Mutating a minibinder against a Tubby C-terminal domain-containing protein

The target, a Tubby C-terminal domain-containing protein from Scenedesmaceae: MSGYPPPQAAPAASAAGHAAAAGHAPAGTAQQLVVVSPNFCLPQQVTLVMQESLGAYRNDDFHICDASGTTFFLLKAAPYSVSGRRALLDAYGQPCIHMERKLTSLRGSWQLLRSRDGLQLAVVKPSLSSFTPTIKVMLNDGDDNPDFIIAGDFRAKSFAITQCRSNAVIGRVKKESSHASVNAFLMSQLVGAQKYFVSIEPGVDAAFVVALATLCDEIFHDQQR

The starting binder, 63 residues long: MKSPFQRLREAFAIMEDLEASKDYSGLSPEEKAAFRAYKDAPPKDRNYFAIYHLVAKEERERQ

Computed backbone of the complex, before any changes:
Amino acid sequence: MSGYPPPQAAPAASAAGHAAAAGHAPAGTAQQLVVVSPNFCLPQQVTLVMQESLGAYRNDDFHICDASGTTFFLLKAAPYSVSGRRALLDAYGQPCIHMERKLTSLRGSWQLLRSRDGLQLAVVKPSLSSFTPTIKVMLNDGDDNPDFIIAGDFRAKSFAITQCRSNAVIGRVKKESSHASVNAFLMSQLVGAQKYFVSIEPGVDAAFVVALATLCDEIFHDQQR
Amino acid sequence: MKSPFQRLREAFAIMEDLEASKDYSGLSPEEKAAFRAYKDAPPKDRNYFAIYHLVAKEERERQ
């Protein structure tokens, strides 16, 4: 028999008490989803333009920009890496996320790493079902319960990233803008590459959404010539 | 130098100030139309490209 009392210090580990997920959430608190930096969270929805990866073989820099041509992120390819490693850089050229295959994975999982210290930010696991392809995103290593699901038509570049806890869409990818004037303006800015649009919801870390969109492009298309 | 995220935050603040003041006299007709089209669009169809382009141009000219 072990008769000593539990340590009293403190249960104050504060951890778990997330009331928001337990089915009785307080009225909508505007909280940010920070993955890399709160500096990547904006108070309104924004849309960025990405280029389809047509072959990092010759050109390893892909700009991620708005309609005015302002670069928000730069995507660097890693053409010699068997892990498929890529880096997302901020507008100052500093790496913020590294993306790479988990080479020990049986199912072709990917991971997102914070560039400055290598902290694992997320694990990304494609579902290989041919009927309803989806991608599971886990923020914690070793847990197969997804924090986010990516679903839609990946070949058509029409899919959404949904937070499982809240059922809220945090980002969307679309092949074309819903506004014709934006398409004409963008065609004058970028030539040759197919483009797609990534929208990021208010308070959501844009680097996270852009990194996930990049991985979806890698997984379902097509470094093919 | 300001990141594009900082510039977007400033642009959104300018738009909020315009809404609060209701003083659009400093905007060109094209800018007024772009601001109205942005605000009238459903959230899923909002295209900040049009209004951001105009606001970012004004920011550059202020420098």

The site on the target includes a hydrophobic patch (Phe40, Leu42, Phe72, Phe73, Ala206), a loop from Cys41 to Gln45, a strand carrying Val46 and Thr47, and loops around Ala67, Tyr92 and His179. The binder meets it mainly with helices 1 and 3. All structures and outcomes here are computed predictions, so real binding may differ. Each candidate makes binder mutations in the running best, initially the starting design.

1. How does Phe12 to His alter the way the binder recognises the target? Phe12, in helix 1, rests against target Pro43 and Gln44. Result: Predicted recognition is about the same. Histidine keeps those contacts, which suggests its ring is an adequate substitute, although neighbouring hydrogen bonds rearrange. The mutation is not kept.

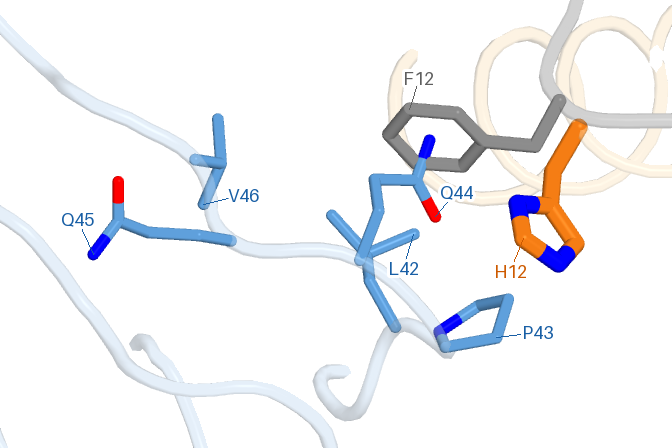
Phe12 to His beside target Leu42 to Val46, with the old side chain gray, the new one orange and target residues blue. Each close-up shows one of several predicted models, with close polar atoms joined by dashes; the text goes by what most predictions agree on, which may be fewer bonds.

2. How do Arg9 to Val and Asp45 to Glu change affinity? Arg9, in helix 1, hydrogen-bonds to the backbone of target Pro38, Asn39 and Cys41, while the backbone of Asp45, in helix 3, bonds to target His179. Result: They probably lower predicted affinity. No reliable binding arrangement emerges. Valine cannot replace arginine's side-chain bonds, a plausible cause, but neither mutation is tested alone.

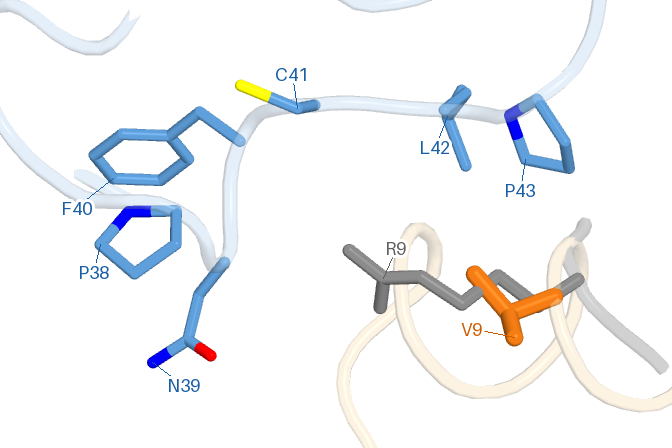
Arg9 to Val beside target Pro38 to Pro43.

3. How is the thermodynamic favourability of binding affected by Gln6 to Asn and His53 to Arg? Gln6, in helix 1, only grazes target Tyr92, and His53, in helix 3, brushes target Ser68. Result: It is predicted to be essentially unaffected. Neither replacement makes a lasting contact, so both positions seem peripheral. The running best stands.

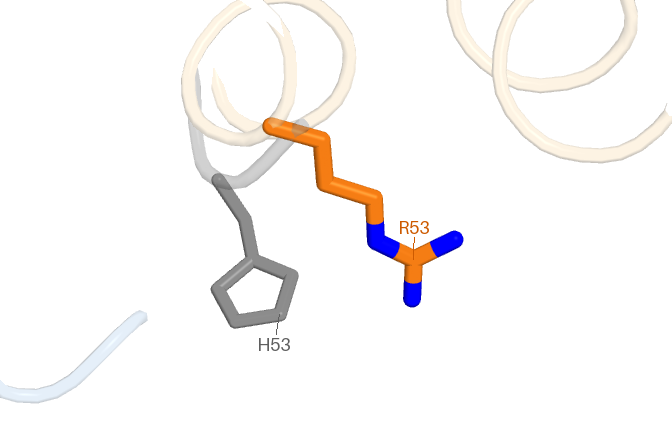
His53 to Arg, with the old binder overlaid on the new pose and no target residue near enough to draw.

4. How do Tyr38 to His and Asp45 to Ser alter recognition? Tyr38, in helix 2, hydrogen-bonds to target Gln44, and the Asp45 backbone to target His179. Result: Modelled recognition is roughly unchanged. Histidine preserves the Gln44 bond, apparently serving as another polar ring, while serine lies against target Ser181. Neither is carried forward.

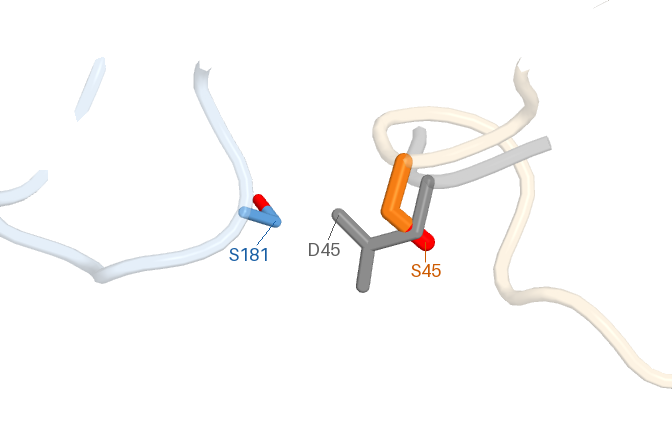
Asp45 to Ser near target Ser181, with the old binder overlaid on the new pose.

5. How does Pro4 to Phe change affinity? Pro4 begins helix 1, nestled against target Phe72 and Ala91. Result: It probably lowers predicted affinity a great deal. The binder can no longer be placed with confidence. A bulky ring may not fit here, and proline may also help to start the helix.

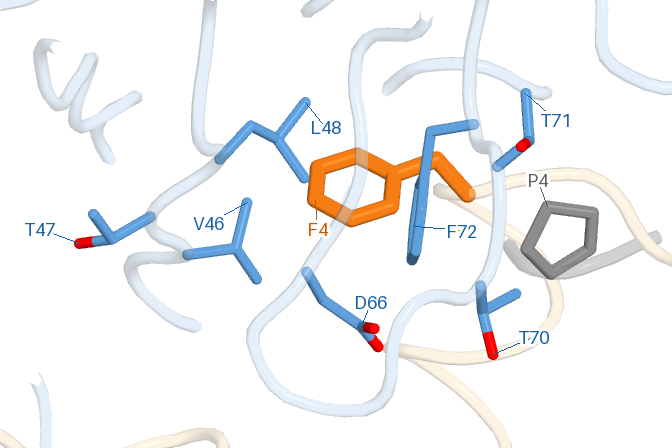
Pro4 to Phe, overlaid on the earlier pose near target Val46, Asp66 and Phe72.

6. How is the favourability of binding affected by Tyr38 to Lys? The tyrosine bonds to target Gln44. Result: It is predicted to go down sharply. No dependable pose is found. Lysine can donate hydrogen bonds, but its flexible, charged chain may be a poor stand-in for a tyrosine or histidine ring.

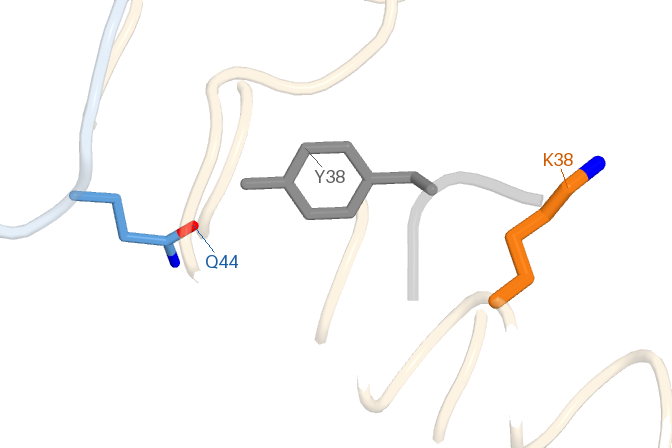
Tyr38 to Lys, overlaid on the earlier pose near target Gln44.

7. How does Tyr48 to Val alter recognition? Tyr48, in helix 3, lies against target Val46, Thr47 and Asp66 and bonds to the Thr47 backbone. Result: Predicted recognition improves greatly, and this becomes the running best. Valine touches target Ala67 and the binder shifts. Binder Glu16 now bonds to target Gln44, and the backbone of binder Lys44 to target Gln45 and Thr47. Binder Asp45 loses its bond to target His179, and binder Phe49 leaves Ala67. The smaller side chain probably lets the binder settle better along the target's loop and strand.

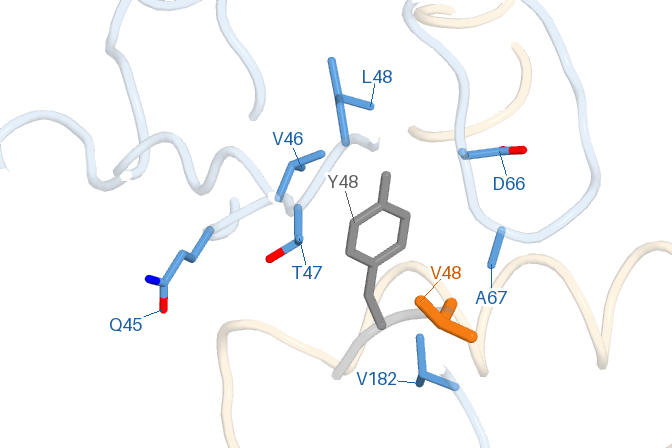
Tyr48 to Val among target Val46, Thr47, Asp66 and Ala67.

8. How do Pro4 to Phe and Phe49 to Tyr change affinity? Pro4 still meets target Phe72 and Ala91, while Phe49, in helix 3, touches target Val182. Result: They are expected to lower it substantially. The modelled placement is uncertain. Pro4 to Phe was damaging alone and may suffice to explain this, leaving the tyrosine's effect unknown.

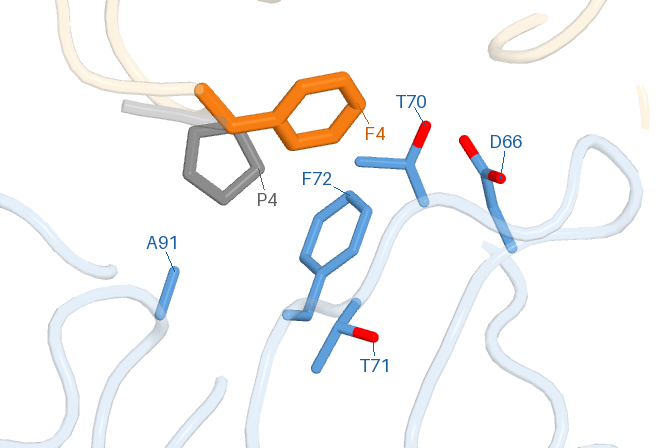
Pro4 to Phe near target Asp66, Phe72 and Ala91.

9. How is the favourability of binding affected by Tyr38 to Val? Tyr38 still bonds to target Gln44. Result: Computed favourability goes down steeply. Valine makes no stable contact, and binder Lys44 loses its bond to target Gln45, though binder Pro42 now touches target His179. Together with the histidine and lysine candidates, this suggests the position needs a ring that can hydrogen-bond.

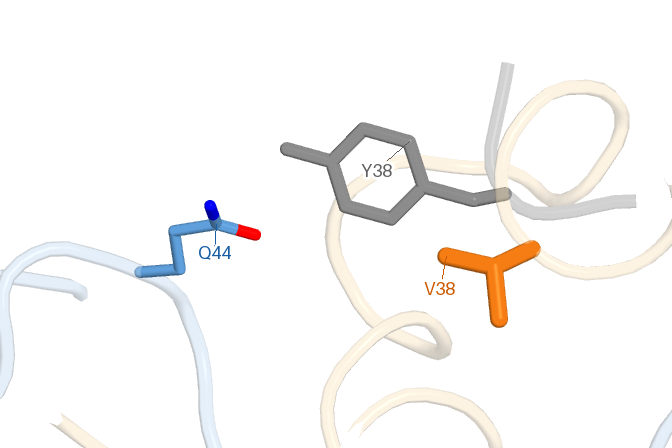
Tyr38 to Val beside target Gln44.

10. How does Phe49 to His alter recognition? The phenyl ring leans on target Val182. Result: Predicted recognition worsens greatly. Histidine finds no steady partner and the binder shifts, separating its Phe12 from target Val46 and breaking bonds from its Glu16 and Lys44 to target Gln44 and Gln45. A smaller, more polar ring may anchor helix 3 poorly.

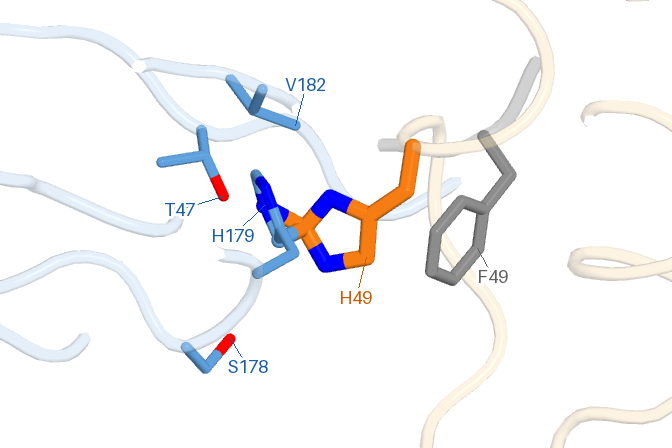
Phe49 to His near target Ser178, His179 and Val182, with the old binder overlaid on the new pose.

11. How does Phe49 to Leu change affinity? The contact in question is again with target Val182. Result: It probably lowers predicted affinity by a wide margin. Leucine also fails to hold the target. Hydrophobicity alone seems insufficient, and the reach and flat face of phenylalanine may matter.

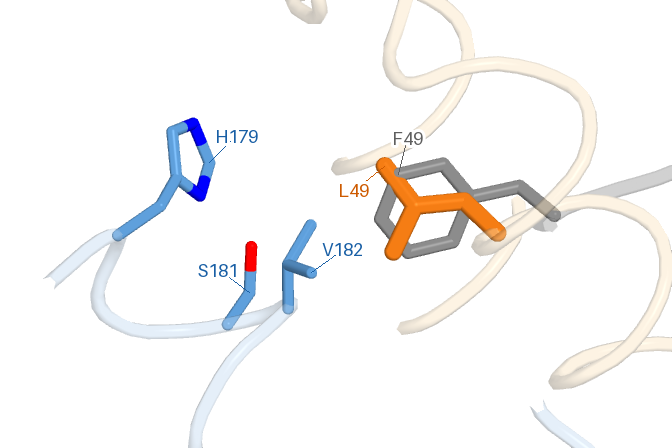
Phe49 to Leu near target His179, Ser181 and Val182.

12. How is the favourability of binding affected by Ser3 to Met? Ser3, in the opening loop, touches target Tyr92 and bonds to it through its own backbone. Result: It is predicted to go down. Methionine still touches Tyr92, but the backbone bonds from binder positions 1 and 3 disappear. The longer side chain may displace the loop.

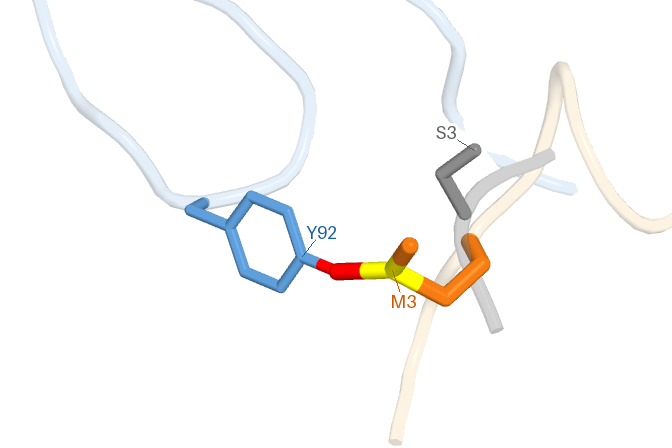
Ser3 to Met beside target Tyr92.

13. How do Ser3 to Asn and Phe12 to Leu alter recognition? Ser3 engages target Tyr92, and Phe12 now covers target Gln44 and Val46. Result: Modelled recognition worsens. Asparagine keeps only the backbone bond to Tyr92, binder Met1 loses its own, and leucine touches only Gln44. New bonds from binder Lys44 and Asp45 to target Thr47 apparently fail to compensate. Either mutation could be responsible.

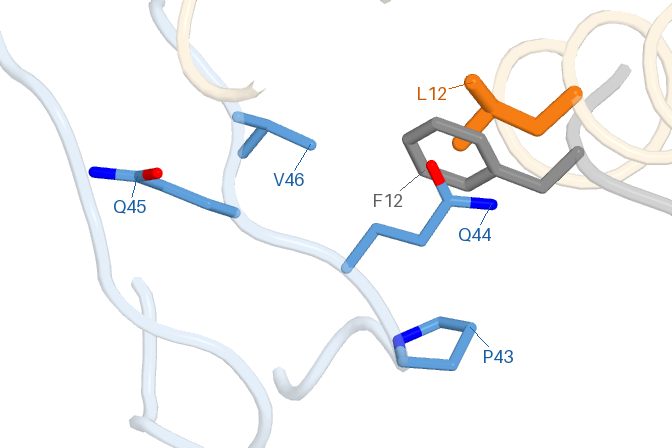
Phe12 to Leu beside target Pro43 to Val46.

14. How do Asn47 to Leu and Tyr52 to Glu, both in helix 3, change affinity? Asn47 touches target Val46 and bonds to the backbone of target Thr47, while Tyr52 has no persistent contact. Result: They are expected to lower it severely. No trustworthy pose results. Leucine cannot make asparagine's side-chain bond, but the added negative charge could also contribute.

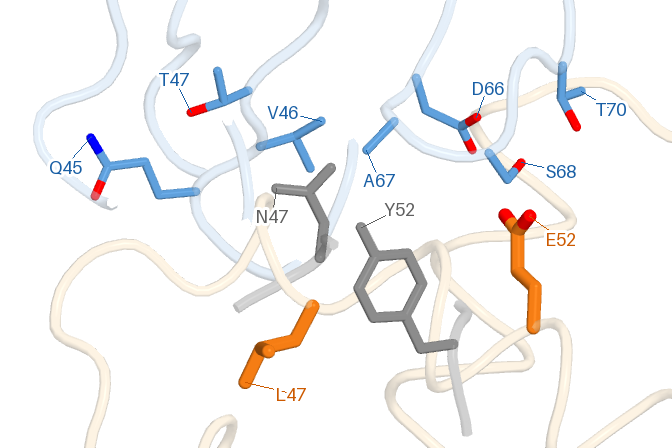
Asn47 to Leu and Tyr52 to Glu, overlaid on the earlier pose near target Val46, Thr47, Asp66 and Ser68.

15. How is the favourability of binding affected by Arg9 to Lys and Glu16 to Ile, both in helix 1? Arg9 bonds to the backbone of target Asn39 and Cys41, and Glu16 to target Gln44. Result: Computed favourability drops sharply. The binder's position becomes uncertain. Lysine keeps the charge but lacks arginine's fan of hydrogen-bond donors, and isoleucine is nonpolar, so either change may matter.

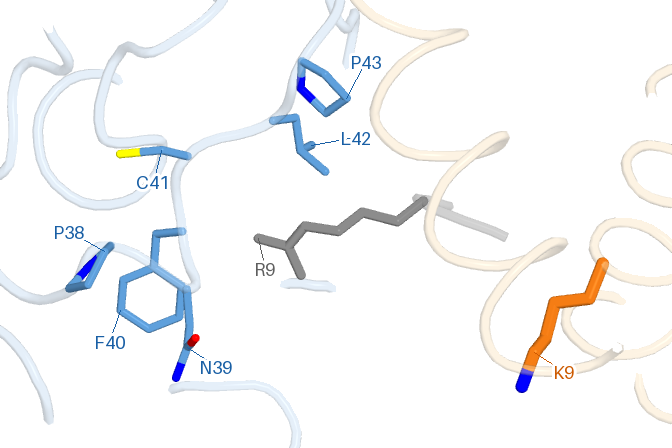
Arg9 to Lys, overlaid on the earlier pose beside target Pro38 to Pro43.

16. How does Phe12 to Tyr alter recognition? Phe12 sits against target Gln44 and Val46. Result: Predicted recognition worsens. Tyrosine touches target Pro43 and Gln44 and bonds to the backbone of target Gln45, but leaves Val46. The new bond may not repay the lost packing and the cost of stripping water from the hydroxyl.

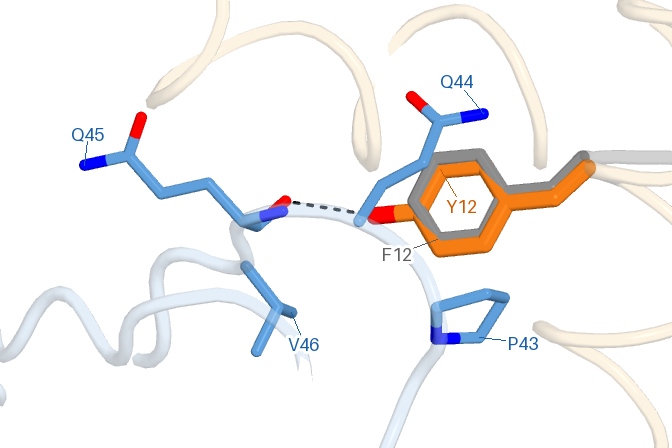
Phe12 to Tyr beside target Pro43 to Val46.

17. How do Val55 to Arg and Glu59 to Arg change affinity? Neither of these helix 3 residues consistently reaches the target. Result: They probably raise predicted affinity, and both are kept. Arg55 hydrogen-bonds to target Ser68, including its backbone, and to target Thr70, while binder Tyr52 comes to rest on Ser68. Arg59 makes no steady contact. The reach of Arg55 is a plausible explanation, but the mutations are not tested separately.

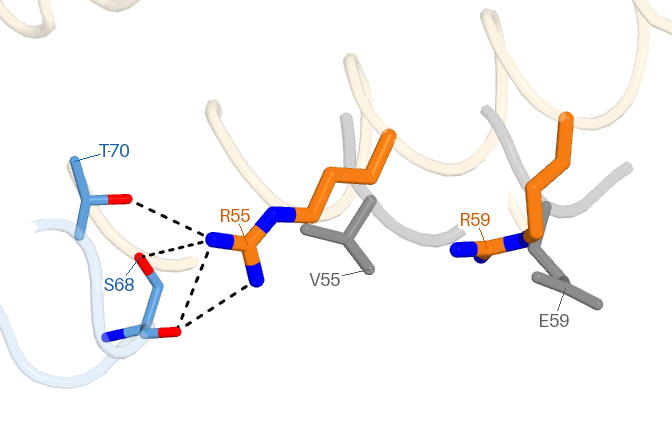
Val55 to Arg and Glu59 to Arg, with target Ser68 and Thr70.

The best design overall carries Tyr48 to Val, Val55 to Arg and Glu59 to Arg. Its interface is confidently modelled, and it is predicted to bind far better than the start.

Its sequence: MKSPFQRLREAFAIMEDLEASKDYSGLSPEEKAAFRAYKDAPPKDRNVFAIYHLRAKERRERQ

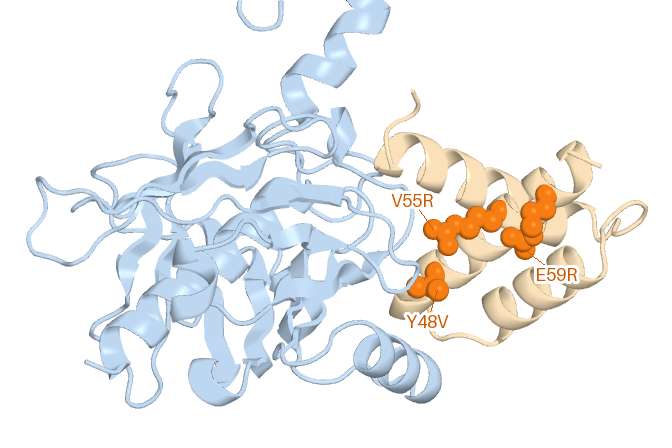
The final complex, with the target pale blue, the binder pale orange and side chains that differ from the start as orange spheres.

What does this target want from a binder? The predictions favour a nonpolar face on helix 1, with Pro4, Phe5 and Leu8 over the target's hydrophobic patch, although Phe5 and Leu8 are judged on contacts alone. Binder position 12 suits phenylalanine, with histidine tolerated in the starting design. Around this core, the favoured binder keeps a small Ser3 by target Tyr92, Arg9 and Asn47 bonded to target backbone, and Glu16 and a polar ring at position 38 bonded to target Gln44.

On helix 3, the predictions favour a compact valine at 48, phenylalanine at 49 (which ends up against target His179), and the arginine pair at 55 and 59, of which only Arg55 holds the target. They argue against a bulky ring at 4, methionine at 3, tyrosine at 12 or 48, lysine or valine at 38, and histidine or leucine at 49.